Designing a minibinder for bacterial ribosomal protein bS20

The target is the bacterial small ribosomal subunit protein bS20: MPTTKSAKKRLRQSNEKRAINRATKSSVKTQIRKVREAVTAGDFTTATTEFNKAASKLDRAGAKRVIHPNVASRTKSRLSAMLKKAKAAKPAT

The starting design is an 84-residue minibinder: HREGIRLVYAIIRLIIAISNTRIRRIIDIAARLKAAVKAAGAGPDAVDDADDEIDDRADGAVDRVIDIQIRGIKAANRLLRLLQ

Predicted structure:
């Protein structure tokens, strides 16, 4: 049976890990949102820049197992495909 | 033909506006569902799991909206080429 000191330490460490993981996931989601927003606005210079940042963050989050590496790879592939399709469909303004 | 071209550009703007509205709605619904799960008193691990599921579903829905926008703009550009 864990001591009160040991139980408090485990709770603190669990809370800290959860907070770190949440911050990492939030950072990744923010970067993905920026890619999507730039794509929908037709700003493909910004979309490419934000995609490179998102890919880096996804790779790091997958390496740390904060998100499953397969999820990171699939998400990267979907964003890349979205950017490619959007560039090909660019309006003739 | 000048009026037709102006109409097609107006349709493109409408497609973008509709897509943006749908995306905002999806994000808002997802945020409300996450808040509801937390308010229901689920433990922290269950809240984290629900947040991940809600976000995954919302991401899929947003991606479908963007794909529809891309397809619509592609069709509108084809029509512009025919009008020119």
């Amino acid at each position: 049976m864990p001591t009160t000191k040991s139980a408090k330490k485990r709770l603190r460490q669990s809370n800290e890990k959860r907070a770190i993981n949440r911050a990492t996931k939030s950072s990744v989601k923010t970067q993905i949102r920026k890619v999507r927003e730039a794509v929908t606005a037709g700003d493909f210079t910004t979309a490419t820049t934000e995609f490179n940042k998102a890919a880096s963050k996804l790779d790091r989050a997958g390496a740390k197992r904060v998100i499953h590496p397969n999820v990171a790879s699939r998400t990267k592939s979907r964003l890349s495909a979205m950017l490619k399709k959007a560039k090909a469909a660019k309006p003739a303004t | 033909h000048r009026e037709g071209i102006r109409l097609v550009y107006a349709i493109i703007r409408l497609i973008i506006a509709i897509s943006n509205t749908r995306i905002r709605r999806i994000i808002d619904i997802a945020a409300r569902l996450k808040a509801a799960v937390k308010a229901a008193g689920a433990g922290p691990d269950a809240v984290d799991d629900a947040d991940d599921e809600i976000d995954d579903r919302a991401d899929g829905a947003v991606d479908r909206v963007i794909d529809i926008q891309i397809r619509g703009i592609k069709a509108a550009n084809r029509l512009l080429r025919l009008l020119q």

Every structure and binding effect described here is computed, not measured.

Q: The first candidate makes two edits in the binder's second helix, D59→M and N77→E. D59 forms a salt bridge with target R36, while N77 hydrogen-bonds to the backbone of target A89 and K90 and rests on P91. Would this variant be predicted to bind less well than the start?

A: Yes, far less well. No reliable bound arrangement emerges. Methionine cannot keep the salt bridge, and glutamate cannot donate hydrogen bonds as asparagine does, so either edit could be responsible. The start remains the working design.

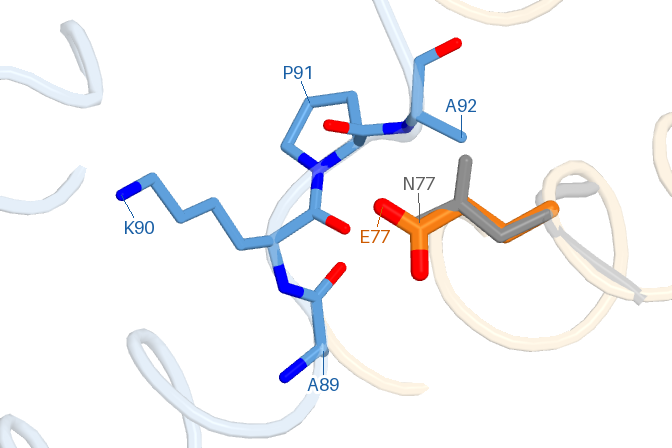
N77→E is overlaid on the starting pose near target A89, K90, P91 and A92, with the old side chain gray, the new one orange and target residues blue. These views use one predicted model apiece and draw its polar contacts as dashes; some don't hold up in repeat predictions, and the text doesn't count them.

Q: Binder D48, in the second helix, lies against target R18. After D48→A, is the binder expected to attach better?

A: No, it is expected to attach far less well, and the edit is dropped. Its position on the target becomes uncertain. Alanine may offer too little surface, or the binder may need negative charge beside this arginine.

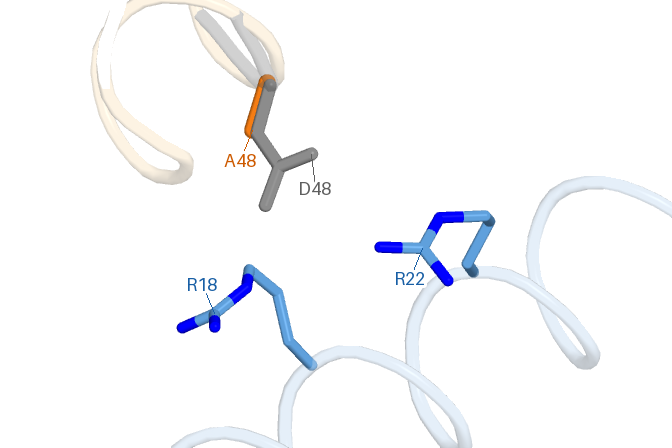
D48→A is overlaid on the starting pose beside target R18 and R22.

Q: Assume I27→Y is introduced in the first helix, where isoleucine has no lasting contact with the target. Is binding predicted to drop?

A: No, it is predicted to rise. The tyrosine settles against target R33, and binder D52 gains a salt bridge with target K29. An aromatic ring makes a good partner for arginine's flat, charged end, which may explain the gain. Y27 joins the working design.

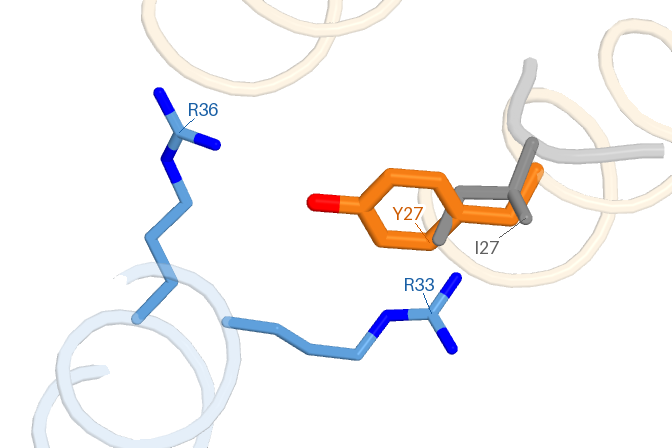
I27→Y is shown with target R33 and R36.

Q: Binder Q69, in the second helix, rests on target T40 and hydrogen-bonds to its backbone. Suppose Q69→N is swapped in. Would that be an upgrade for predicted binding?

A: No, a downgrade. Asparagine only grazes T40, and the bridge from binder D52 to target K29 disappears. The amide is the same, but a side chain one carbon shorter probably cannot deliver it to the backbone. Q69 stays.

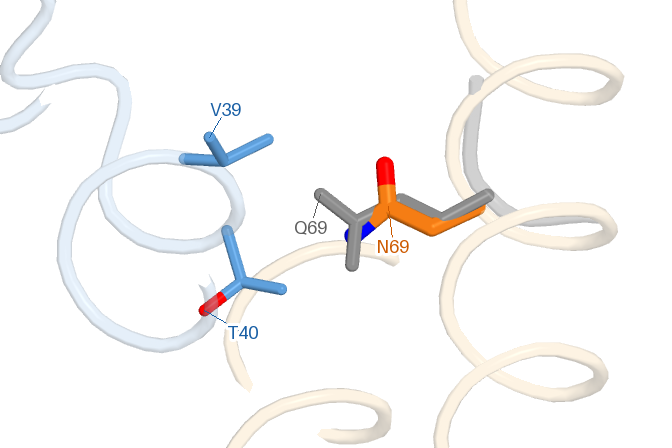
Q69→N is shown with target V39 and T40.

Q: In the second helix, D59 leans on target R36 and pairs with its charge, while Q69 holds the backbone of target T40. With D59→T and Q69→E, is modelled binding tightened or loosened?

A: Greatly loosened, by the look of it, with no dependable placement on the target. Threonine lacks the charge, and glutamate has glutamine's length without its hydrogen-bond donor. Either loss could matter, and neither edit is kept.

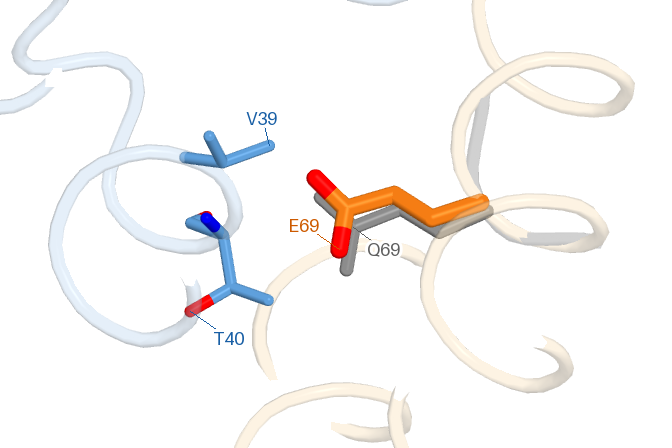
Q69→E is overlaid on the working design's pose near target V39 and T40.

Q: Binder Y27 sits against target R33, and I70, in the second helix, against target K85 and A86. Would a candidate with Y27→F and I70→V be expected to bind less well than the working design?

A: Yes, much less well. Phenylalanine merely brushes target R33 and R36, while valine keeps isoleucine's partners and adds target A89. Binder V62 meets target R36, but binder Q69 loses its hold on target T40. Trimming a hydroxyl and a carbon may shift how the helices sit, though the two effects cannot be separated. Both edits are discarded.

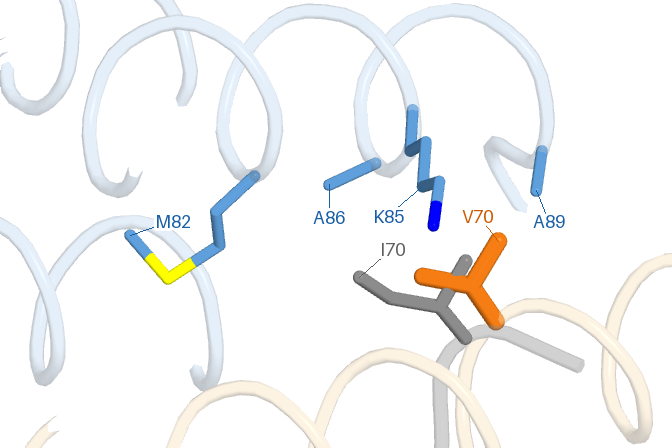
I70→V is shown among target M82, K85, A86 and A89.

Q: Binder N20, in the first helix, only just reaches target T40. After N20→T, is the binder predicted to attach better than before?

A: Yes, far better. Threonine itself still hardly meets T40. Elsewhere, binder I23 gains contact with target T40 and binder V62 with target R36, while binder D52, I66 and N77 lose contacts with target K29, T40 and P91, respectively. This mixed exchange does not explain so large a gain. T20 is carried forward.

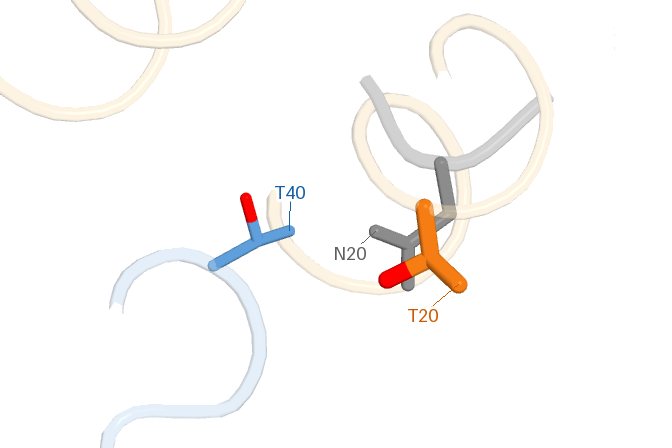
N20→T is shown beside target T40.

Q: In the second helix, D52 forms a salt bridge with target K25, and D63 with target R36. Assume D52→E and D63→W are introduced. Is binding predicted to drop?

A: Yes, it is predicted to drop. E52 keeps its bridge, while tryptophan lies on target R78 and M82. Binder D59 gains a bridge to R78 but stops nestling against R36. A disturbed fit around R36 is a plausible cause, although E52 may contribute. Neither edit stays.

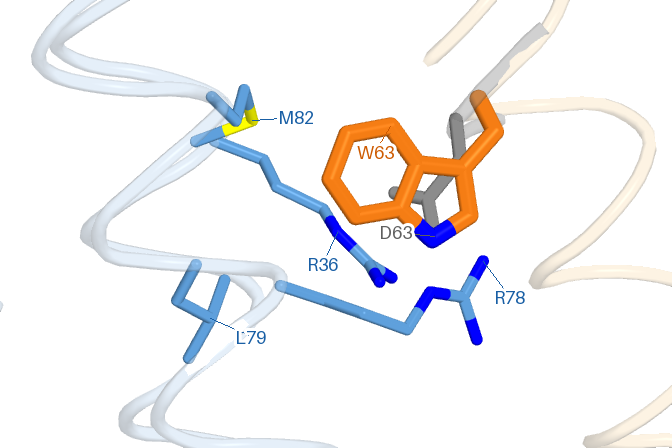
D63→W is shown with target R36, R78, L79 and M82.

Q: Suppose T20→H replaces the first-helix threonine that skims target T40. Would that be an upgrade for computed binding?

A: No, a downgrade. Yet histidine touches target E37, T40 and A41, hydrogen-bonding to T40 and the E37 backbone. Other contacts form too, but binder Y9 loses a hydrogen bond to the backbone of target A92, and binder P44 leaves target R18. The larger ring may gain its local fit at the expense of the interface's ends. T20 stays.

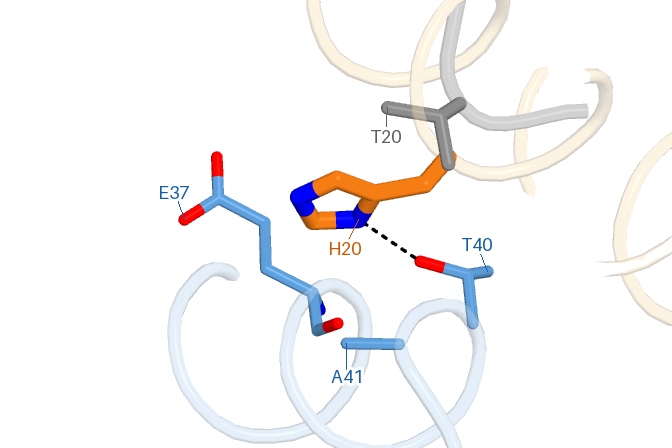
T20→H is shown with target E37, T40 and A41.

Q: Binder N77, late in the second helix, hydrogen-bonds to the backbone of target A89 and K90. With N77→E alone, is predicted binding tightened or loosened?

A: Seemingly neither. Glutamate trades those bonds for contact with target P91, and binder K74 leaves target A89. The bonds appear dispensable here. That casts suspicion on D59→M in the first candidate, though the working design has since changed. N77 is retained.

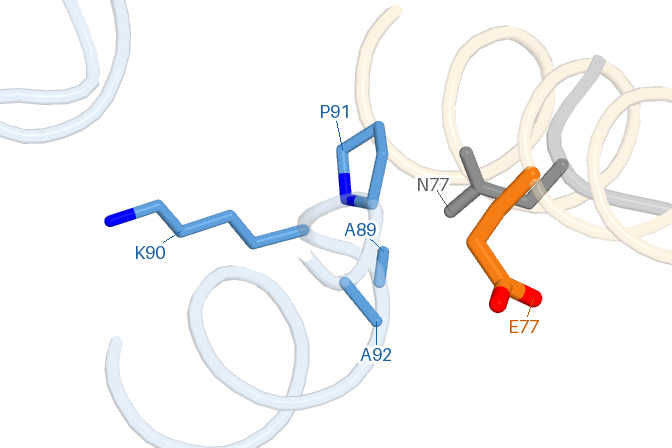
N77→E is shown with target A89, K90, P91 and A92.

Q: Binder D55, in the second helix, lies along target K29 and forms a salt bridge with it. Would the D55→N variant be predicted to bind less well?

A: No, about as well. The neutral asparagine scarcely reaches K29, but binder D59 takes up a bridge to that lysine. A neighbouring acid can apparently cover the loss. The working design is unchanged.

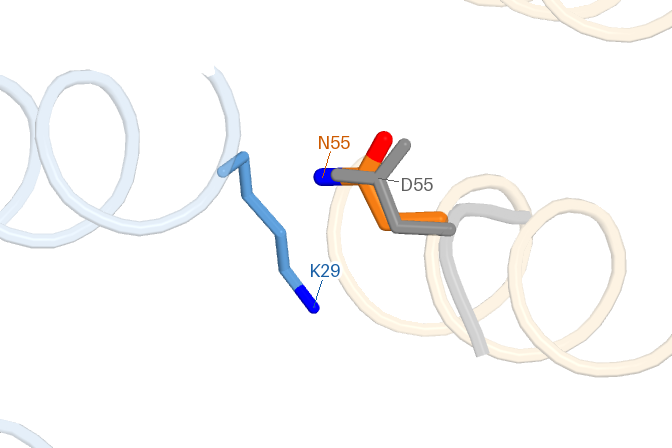
D55→N is shown beside target K29.

Q: Binder D55 pairs with target K29, and I73, farther along the same helix, rests on target P91. After D55→Q and I73→L, is the binder expected to attach better?

A: No, about as before. Glutamine stays against K29 without the charge pairing, leucine lightly touches target A89 and P91, and binder I66 regains target T40. Small losses and gains may cancel. Neither edit is adopted.

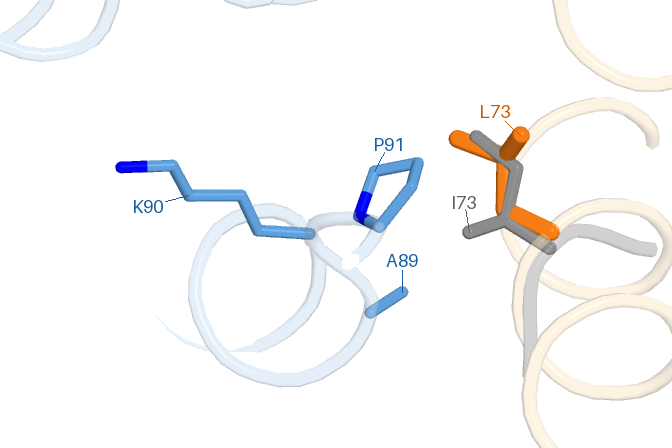
I73→L is shown with target A89, K90 and P91.

Q: Assume T21→A is introduced at a first-helix position with no consistent target contact. Is binding predicted to drop?

A: No, it is predicted to stay level. Alanine finds no partner either, which probably explains the indifference. Elsewhere, binder D52 gains a bridge to target K29 as binder D48 loses its bridge to target R18. T21 stays.

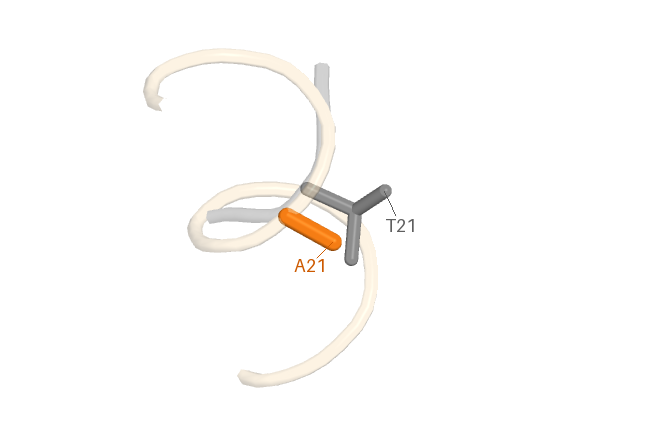
T21→A is shown with no target residue near enough to draw.

Q: Suppose Y27→R replaces the first-helix ring that lies on target R33. Would that be an upgrade for modelled binding?

A: No, more of a wash. Arginine still lies against R33, although it brings positive charge close to target R33 and R36. Among other shifts, binder K34 moves away from the like-charged target K29. Retained contact and relief elsewhere may offset the repulsion. Y27 is kept.

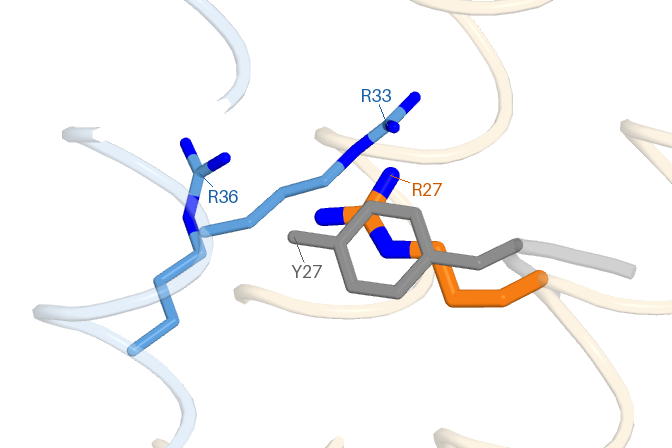
Y27→R is shown with target R33 and R36.

Q: Binder I16, in the first helix, makes glancing contact with target T40. With I16→V, is predicted binding tightened or loosened?

A: Seemingly neither. The smaller valine only skims target T40 and A41, so there was probably little packing to lose. The working design keeps I16.

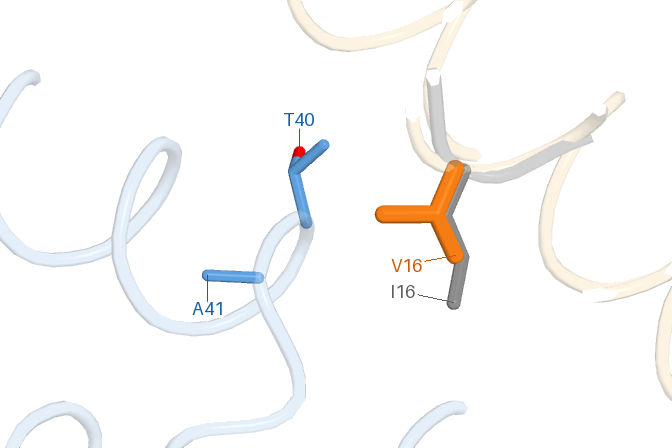
I16→V is shown beside target T40 and A41.

Q: Binder D63, in the second helix, forms a salt bridge with target R36. Would the D63→Q variant be expected to bind less well?

A: No, about as well. Glutamine gives up the bridge and meets target M82, while binder D59 stops nestling against R36. Similar losses accompanied D52→E with D63→W, so that setback may owe more to tryptophan's bulk or to E52 than to the missing charge. D63 stays.

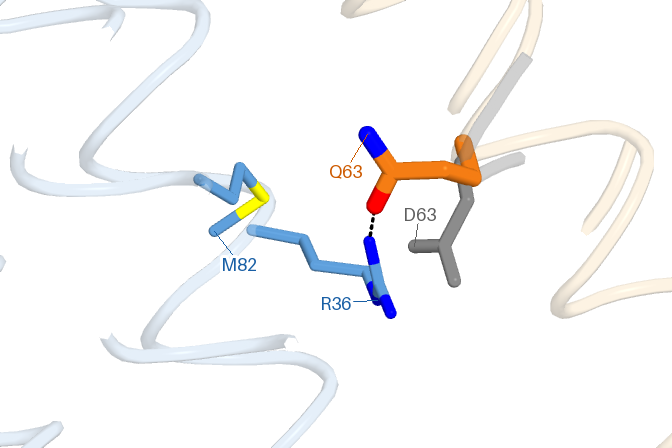
D63→Q is shown with target R36 and M82.

Q: Binder I12 in the first helix and I73 in the second both touch P91 in the target's tail. After I12→V and I73→Y, is the binder predicted to attach better?

A: Yes, it is predicted to attach better. Valine keeps P91, and tyrosine spreads across target A89, K90 and P91. Binder I16 and T20 settle onto target A41, with T20 also on T40, although contacts with target R18 are lost. Aromatic rings fit well against proline, a plausible reason for the gain, but neither edit is tested alone. Both enter the working design.

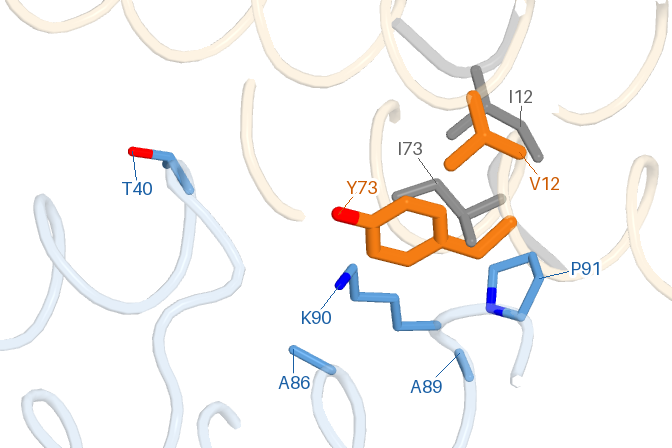
I73→Y and I12→V are shown with target T40, A86, A89, K90 and P91.

Q: Binder A76, late in the second helix, is just within reach of target P91. Suppose A76→L is swapped in. Would that upgrade predicted binding?

A: No, it is a wash. Leucine still only brushes P91, though binder K74 picks up target A89. The extra bulk seems to find no surface to cover, and A76 stays.

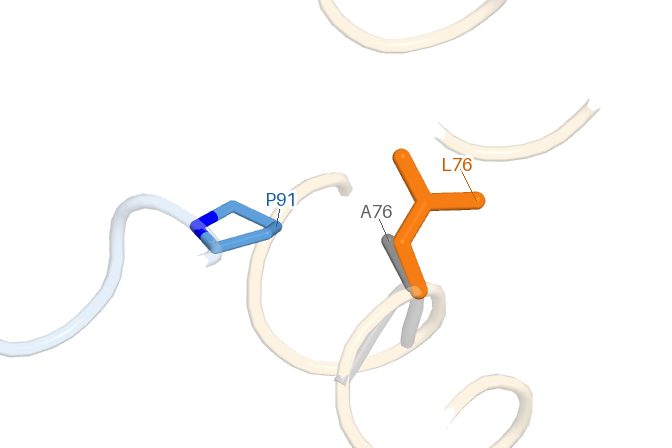
A76→L is shown beside target P91.

Q: Binder R2, at the start of the first helix, has no regular target partner, while D59 rests on target R36 in a salt bridge. With R2→K and D59→N, is computed binding tightened or loosened?

A: Seemingly neither. Lysine also finds no partner, and asparagine stays against R36 with a hydrogen bond. A polar group shaped like aspartate may be enough here, even without the charge. Neither edit is kept.

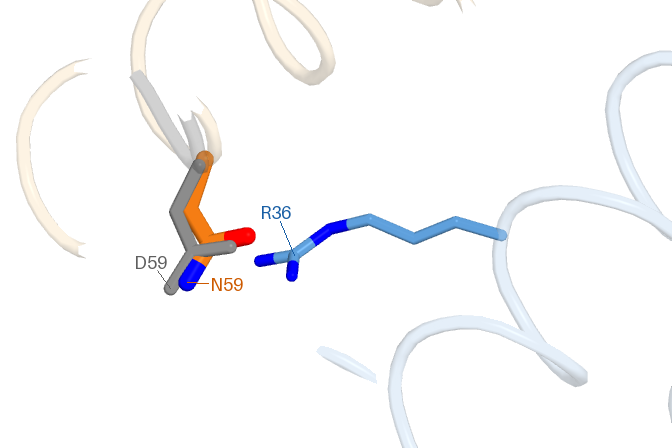
D59→N is shown beside target R36.

The best design overall carries I12→V, N20→T, I27→Y and I73→Y, and is predicted to bind far better than the start: HREGIRLVYAIVRLIIAISTTRIRRIYDIAARLKAAVKAAGAGPDAVDDADDEIDDRADGAVDRVIDIQIRGYKAANRLLRLLQ

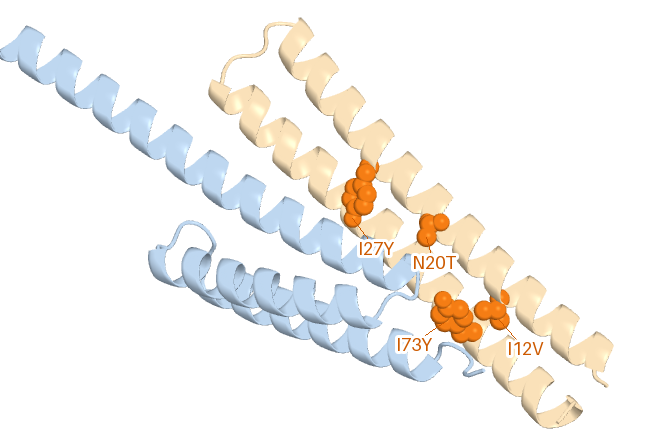
The final complex is shown with the target pale blue, the binder pale orange and the side chains that differ from the start as orange spheres.

For this target, the predictions favor an acidic second helix facing the arginines and lysines. In the best design, binder D48 pairs with target R22, D52 and D55 with target K29, and D59 and D63 with target R36. Neutral amides are tolerated at 55, 59 or 63, taken one at a time. Alanine at 48 fares badly, as do the paired edits that include methionine or threonine at 59.

In the middle, the predictions favor a close fit around target T40, with compact threonine at binder position 20 rather than asparagine or histidine, and glutamine at 69, long enough to donate a hydrogen bond to the target backbone. Binder I23, V62, I66 and I70 supply the surrounding nonpolar surface. Tyrosine at 27 suits target R33, though arginine does about as well.

At the target's tail, the predictions favor binder Y73 together with V12 around target P91, while the hydrogen bonds from binder N77 appear optional. The changes to avoid are cutting position 48 back to alanine, shortening 69, crowding 20, trimming 27 and 70 together, and combining glutamate at 52 with tryptophan at 63.